The target is a DUF4222 domain-containing protein from Enterobacterales.

Target sequence: MSKLTAKQFNDKYLVGHTFIYQRSRFLRGGPTVRTLGRAKDEGERTIVEIDIHPYYIDIDTLNC

Starting antibody Fv, with heavy and light chains each numbered sequentially: VH: QVQLVQSGAEVKKPGSSVKVSCKASGYTFTDSYMHWVRQAPGQGLEWIGVIIPASGNTAYNQKFKGRATITADKSTSTAYMELSSLRSEDTAVYYCARGSSDDYSSPEVLDVWGQGTLVTVSS VL: QIQLTQSPSSLSASVGDRVTITCSASSSVHYMYWYQQKPGKAPKAWIYKNSNLASGVPSRFSGSGSGTDYTLTISSLQPEDFATYYCQQYRGRYYTFGGGTKVEIK

Computed backbone of the complex, before any changes:
């Protein structure tokens, strides 16, 4: 899943929805995270707050 | 001026259903979430559930799952909450409230509330 | 589900007093929200994300806390502050309110 706008993401997922945060570009998977707020478009990136470091990430790093 | 206007008070018998409406104005209905919260007489606030009007996606307090149904009509900017199998303990004021992400830098602040709808369940 | 316990359930204080209301969560939460409700009226958003004042809220109000323990403080109580105050959290899409704290004038 890639290239959602903030509105598309927020229309699809309630705040608190659980995702896999893909930290590694070489391996599938990563820690389970929950969103803490709605996504916001910031320039070319769409940013959302999550419950673990680094706390503010691009939604493109989130997998269901 | 952002405003949520709810339907009028209702008196219901046990075992029946009630459907409360909440008409939104003054903002883009599909840009915010809509919550339902109730308050029994002399008691605190109790969250019922939420809808994303743009998609129709919902989440419910487990206490009400199976009895509560939250819907939204984008064409009329109106949200609805239906509660079935009513009991006397369902007597409460029912509020709709807008979840805001803009003005408060917060995703789920309930920043605008309807006036409340008293539902009385009388045996 | 996370339970929020507010303390005290009610209090009486004089105009000018410092008032502190607590909200304890049964497990750690990320953000606490506060609402003010006057009799016969709908609640109003008051404090969001622990410590941010909602628009129009006087600076005598403050919020603090983290983890399981949160407070709302009124530095100098005014006549218009008589209300019931509710804490609220969400985690995992489940939203809960505290039982409320009623603030009355002596």
């Amino acid at each position: 899943m890639s290239k959602l706008t903030a509105k598309q993401f927020n229309d699809k997922y309630l705040v608190g929805h659980t995702f896999i945060y893909q930290r590694s570009r070489f391996l599938r998977g990563g820690p389970t995270v929950r969103t803490l707020g709605r996504a916001k478009d910031e320039g070319e990136r769409t940013i959302v707050e999550i419950d673990i470091h680094p706390y503010y990430i691009d939604i493109d790093t989130l997998n269901c | 001026q952002v405003q949520l206007v709810q339907s009028g008070a209702e008196v219901k018998k046990p075992g029946s259903s009630v459907k409360v409406s909440c008409k939104a104005s003054g903002y883009t209905f599909t840009d915010s979430y809509m919550h339902w919260v109730r308050q029994a007489p002399g008691q605190g606030l109790e969250w019922i559930g939420v809808i994303i009007p743009a998609s129709g996606n919902t989440a419910y307090n487990q206490k009400f799952k199976g009895r509560a149904t939250i819907t939204a009509d984008k064409s009329t900017s109106t949200a609805y909450m239906e509660l079935s199998s009513l009991r006397s303990e369902d007597t409460a004021v029912y509020y709709c409230a807008r979840g805001s992400s803009d003005d408060y830098s917060s995703p789920e602040v309930l920043d605008v509330w309807g006036q409340g709808t008293l539902v009385t369940v009388s045996s | 589900q996370i339970q929020l316990t507010q303390s005290p359930s009610s209090l009486s204080a004089s105009v000018g007093d410092r008032v502190t209301i607590t909200c304890s969560a049964s497990s750690s939460v990320h953000y606490m929200y506060w609402y003010q409700q006057k009799p016969g009226k709908a609640p109003k958003a008051w404090i969001y994300k622990n410590s941010n004042l909602a628009s129009g809220v006087p600076s005598r109000f403050s919020g603090s806390g983290s983890g399981t323990d949160y407070t709302l403080t009124i530095s100098s109580l005014q006549p218009e502050d008589f209300a019931t105050y509710y804490c609220q959290q969400y985690r995992g899409r489940y939203y809960t309110f505290g039982g409320g704290t009623k603030v009355e004038i002596k």

All structures and effects on binding described here are computed predictions, not laboratory measurements.

The first mutant is heavy Y33F, in CDR-H1. The tyrosine hydrogen-bonds to the backbone of target N10 and Y13 and rests against target L14 and R38. The predicted direction of binding is downward, so the starting design remains the current lead. The mutant cannot be placed reliably on the target, but phenylalanine lacks the hydroxyl, so lost hydrogen bonds are a likely cause.

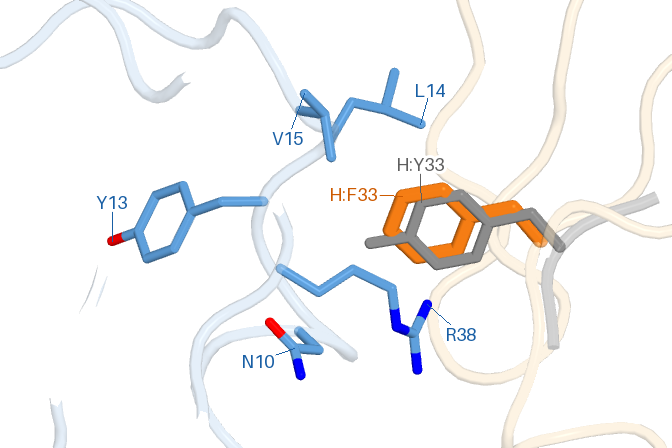
Heavy Y33F beside target N10, Y13, L14, V15 and R38, with the old side chain gray, the new one orange and target residues blue. Here and below, any dashes link polar atoms that lie close in one sampled model; the text follows the consensus of the predictions, so the two can differ.

Heavy Y33W replaces the same hydrogen-bonding tyrosine with a larger ring system. This mutant should bind less avidly than the current lead, and is set aside. Its placement is also uncertain. Together, the two substitutions suggest that an aromatic ring is not enough here without a hydroxyl positioned to reach the target backbone.

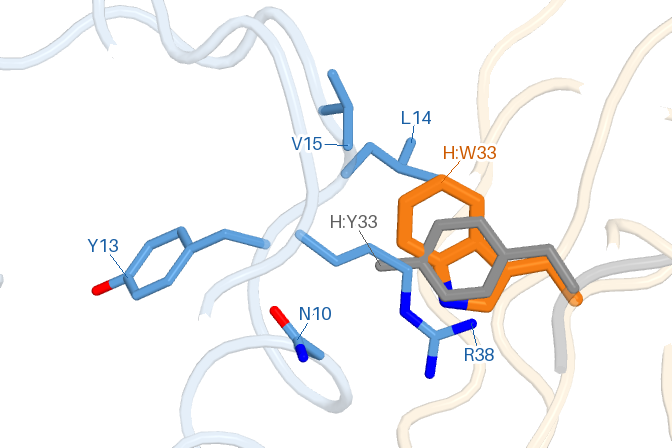
Heavy Y33W with target N10, Y13, L14, V15 and R38.

Heavy V50F changes a CDR-H2 valine that lies against target L14. Its computed binding is judged worse than the current lead's, and valine stays. No dependable structure emerges, though a phenyl ring may simply be too large for the space.

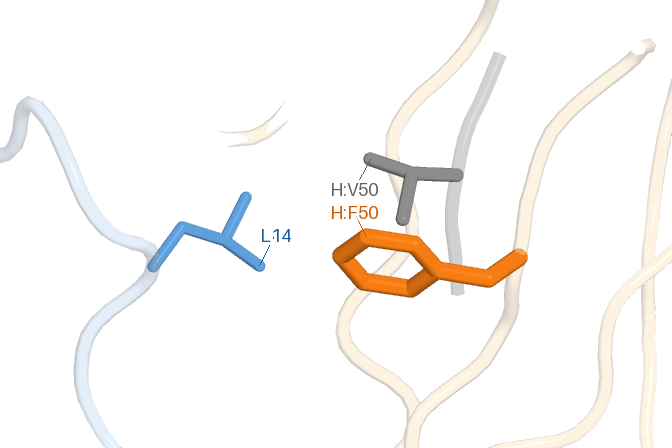
Heavy V50F with target L14.

Heavy D31T removes a CDR-H1 aspartate that makes a salt bridge with target K7 and a backbone hydrogen bond to target R38. The modelled interaction matches that of the current lead, which is retained. Threonine only grazes target R38, and heavy T30 loses its backbone hydrogen bond to target K7. The contacts with that lysine therefore seem to contribute little.

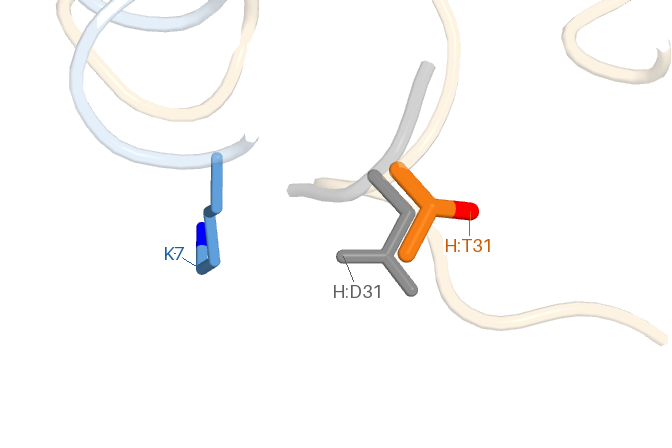
Heavy D31T with target K7.

In heavy N57F, phenylalanine replaces a CDR-H2 asparagine that hydrogen-bonds to the backbone of target K12. The predicted grip stays as it was, and the substitution is not adopted. The ring leans on target K12, while heavy S100 gains a backbone hydrogen bond to target R38. These gains may offset the lost bond.

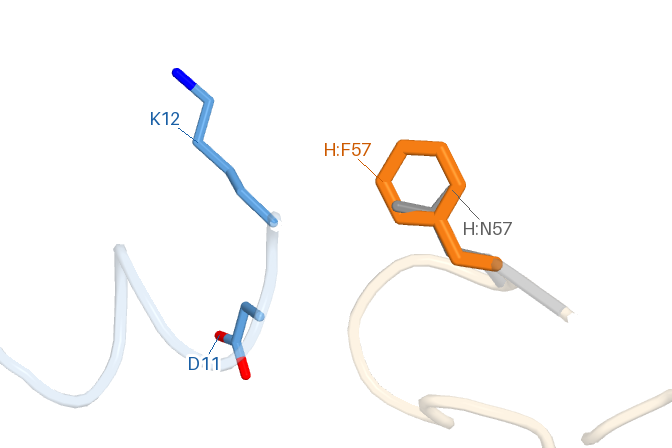
Heavy N57F with target D11 and K12.

Heavy G99L adds a side chain in CDR-H3, where glycine has no persistent contact with the target. Predicted binding moves upward, and this mutant becomes the current lead. Leucine packs against target R38. Heavy S100 gains a backbone hydrogen bond to that arginine as heavy D31 loses one, and heavy E108 now touches target G37 and bonds to the backbone of target R38. Arginine has a nonpolar stem beneath its charged tip, and leucine plausibly supports it while helping the loop settle around it.

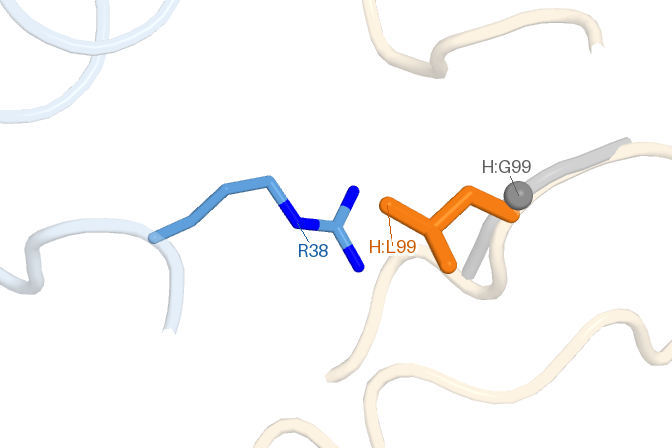
Heavy G99L with target R38.

Heavy Y104Q, also in CDR-H3, replaces a tyrosine that in the current lead packs against target E42 and hydrogen-bonds to it. The mutant is expected to bind more avidly and takes over as the current lead. Glutamine makes no lasting target contact, but light K49 regains a salt bridge with target E49 seen in the starting design. The local contacts do not explain the gain, although removing the ring may let the Fv seat better elsewhere.

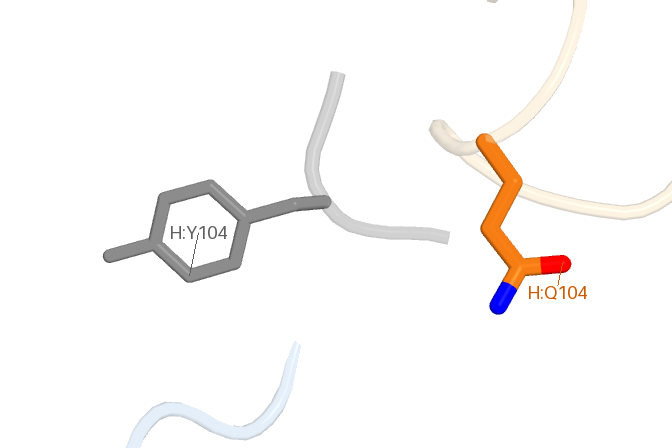
Heavy Y104Q, with the old binder overlaid on the new pose and no target residue close enough to draw.

Heavy M34I alters a CDR-H1 methionine that does not steadily touch the target. Its computed binding is judged equivalent to the current lead's, so methionine stays. Isoleucine does not engage the target either, which probably explains why this hydrophobic exchange is tolerated.

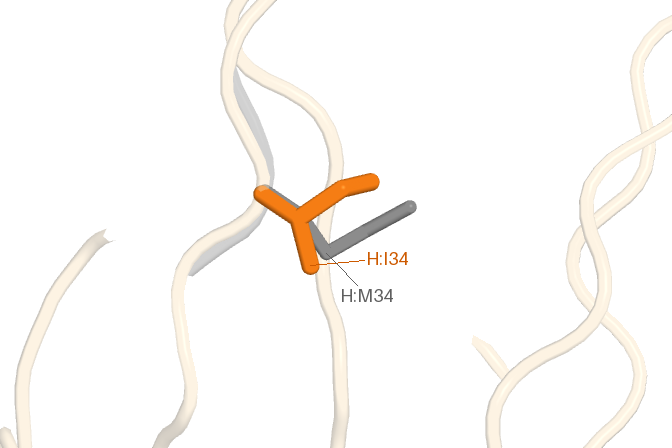
Heavy M34I, with no target residue near enough to show.

Heavy S32Y enlarges a CDR-H1 serine that just brushes target R38. The modelled interaction is far weaker than that of the current lead, and the mutant is dropped. Tyrosine still only brushes the arginine. Heavy D31 recovers its backbone bond to target R38, but heavy L99 and S100 lose their contacts with it, and heavy T30 loses its bond to target K7. The bulky ring appears to displace its neighbors while adding little itself.

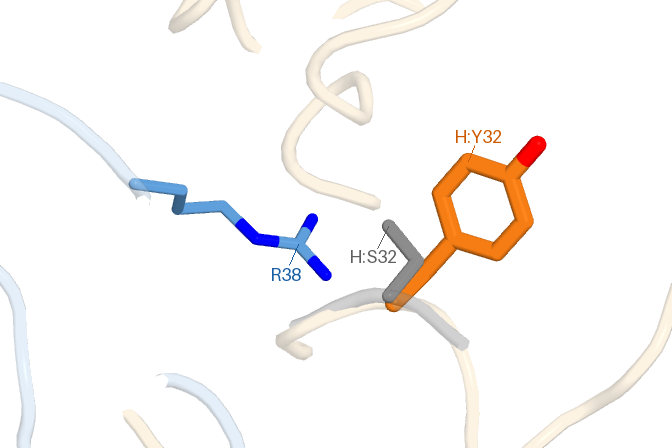
Heavy S32Y with target R38.

Heavy E108D shortens a CDR-H3 glutamate that lies against target G37, hydrogen-bonds to the backbone of target R38 and forms a salt bridge with its side chain. The predicted grip is greatly loosened, so glutamate is kept. Aspartate makes only glancing contact with the arginine. Since the charge is unchanged, reach is the likely issue: one methylene less seems to put all three contacts out of range.

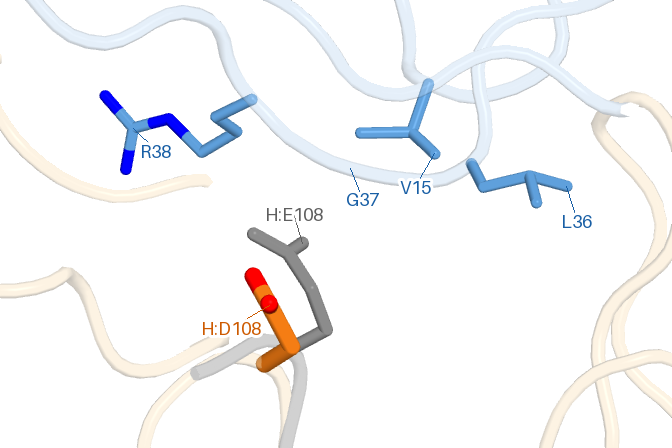
Heavy E108D with target V15, L36, G37 and R38.

Light Y31R changes a CDR-L1 tyrosine that packs against target L36 and E49 and hydrogen-bonds to the latter. Predicted binding goes down, and the current lead stands. Arginine forms a salt bridge with target E49, but light K49 loses its own. The mutant seems to trade one ion pair for another while giving up the ring's packing.

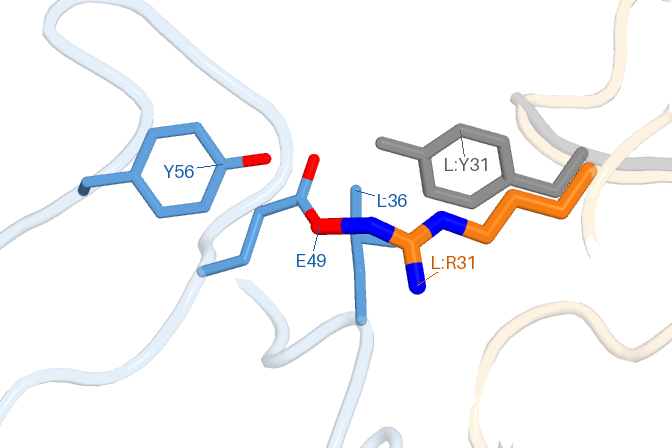
Light Y31R with target L36, E49 and Y56.

Light Y90Q+R91D changes two adjacent CDR-L3 residues. The tyrosine rests on target V15 and L36 and hydrogen-bonds to the backbone of the latter, while the arginine has no stable target contact. The double mutant is expected to bind more avidly and becomes the current lead. Light Q90 hydrogen-bonds to the backbone of target V15, and light D91 forms a salt bridge with target R34. Reversing the charge near a target arginine plausibly helps, as may the new hydrogen bond, but neither substitution is tested alone, so the credit belongs to the pair.

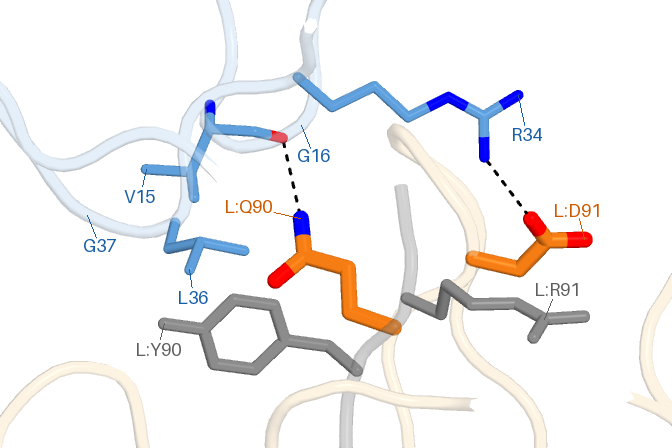
Light Y90Q+R91D with target V15, G16, R34, L36 and G37.

Light H30T replaces a CDR-L1 histidine that sits against target L36. Its computed binding is judged equivalent, and the current lead keeps histidine. Threonine touches the same leucine, although the salt bridge from light K49 to target E49 disappears. This packing contact apparently does not require a ring.

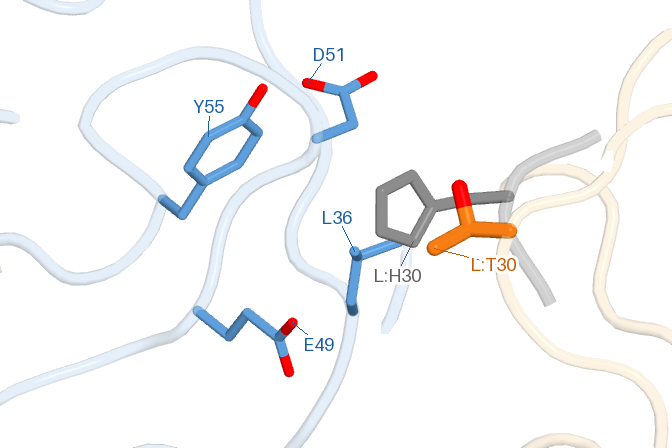
Light H30T with target L36, E49, D51 and Y55.

Heavy L99D puts an acid in place of the leucine lying against target R38. The modelled interaction is weaker than that of the current lead, so leucine stays. Aspartate makes a salt bridge and a backbone hydrogen bond with the arginine, but heavy E108 loses its salt bridge there. Light Y31 also loses its packing on target L36, and light K49 its pairing with target E49. A second acid probably competes for an arginine that already has a partner, whereas leucine complements that partner with packing glycine cannot supply.

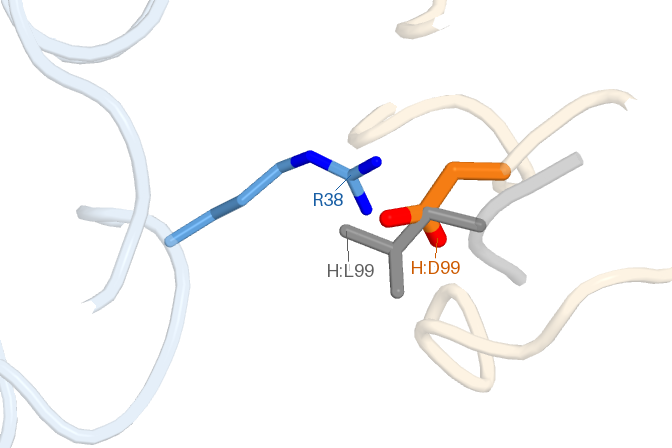
Heavy L99D with target R38.

Light R93K exchanges basic residues in CDR-L3, where arginine lies against target L14 and G16. The predicted grip is unchanged, and so is the current lead. Lysine keeps both contacts and also reaches target H17, suggesting that either long side chain can cover this patch.

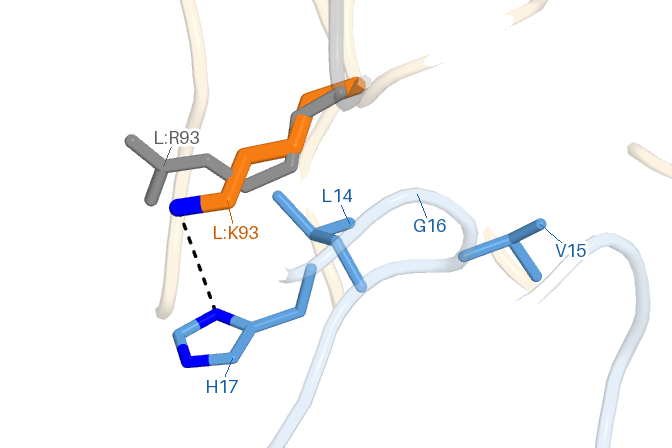
Light R93K with target L14, V15, G16 and H17.

Heavy A54S adds a hydroxyl to a CDR-H2 alanine that touches target D11. Predicted binding shifts in neither direction, and alanine is retained. Serine hydrogen-bonds to the aspartate, but that bond may only repay the cost of taking both groups away from water.

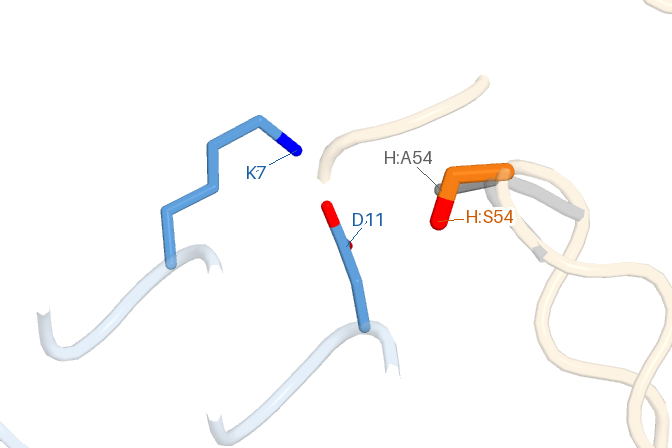
Heavy A54S with target K7 and D11.

Heavy S100E changes the CDR-H3 serine whose backbone hydrogen-bonds to target R38. The mutant should bind about as avidly as the current lead, and is not carried forward. The backbone bond persists, heavy Q104 gains one to target K40, and light K49 loses its salt bridge with target E49. A contact made through the main chain probably depends little on which of these side chains is present.

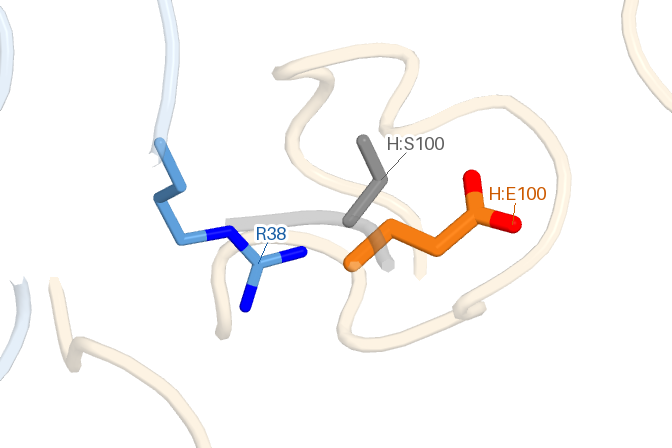
Heavy S100E with target R38.

The best design overall carries heavy G99L+Y104Q and light Y90Q+R91D. It is predicted to bind far better than the starting design, with moderate confidence in the modelled interface.

Final sequence: VH: QVQLVQSGAEVKKPGSSVKVSCKASGYTFTDSYMHWVRQAPGQGLEWIGVIIPASGNTAYNQKFKGRATITADKSTSTAYMELSSLRSEDTAVYYCARLSSDDQSSPEVLDVWGQGTLVTVSS VL: QIQLTQSPSSLSASVGDRVTITCSASSSVHYMYWYQQKPGKAPKAWIYKNSNLASGVPSRFSGSGSGTDYTLTISSLQPEDFATYYCQQQDGRYYTFGGGTKVEIK

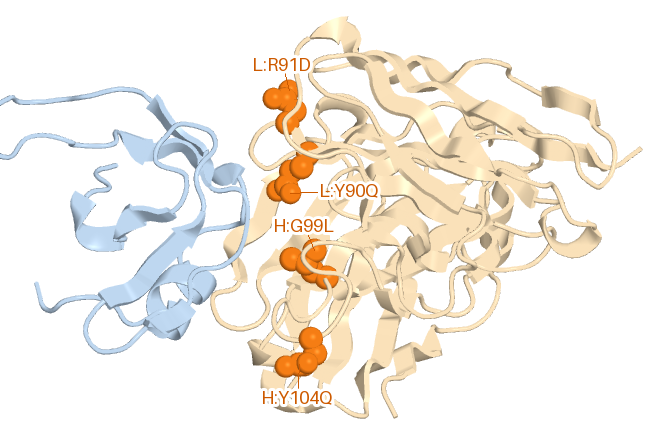
The whole final complex, with the target pale blue, the binder pale orange and side chains that differ from the start as orange spheres.

The predictions favor a binder that surrounds target R38 with complementary groups: a nonpolar leucine at heavy 99, a backbone hydrogen bond from heavy 100 and the full reach of glutamate at heavy 108. Along target N10 to L14, they favor tyrosine at heavy 33 for its hydroxyl and ring, and a compact hydrophobic residue at heavy 50. On the light chain, they favor tyrosine at 31 against target L36 and E49, and the pairing of glutamine at 90 with aspartate at 91, facing target V15 and R34. At heavy 104, glutamine is preferred to tyrosine despite making no lasting contact.

Heavy 31, 34, 54, 57 and 100 and light 30 and 93 tolerate the substitutions tried, without predicted gain. The predictions argue against large rings at heavy 32 or 50, other aromatics at heavy 33, a shorter acid at heavy 108, and new charges at heavy 99 or light 31, where the facing target residue already has a salt-bridge partner.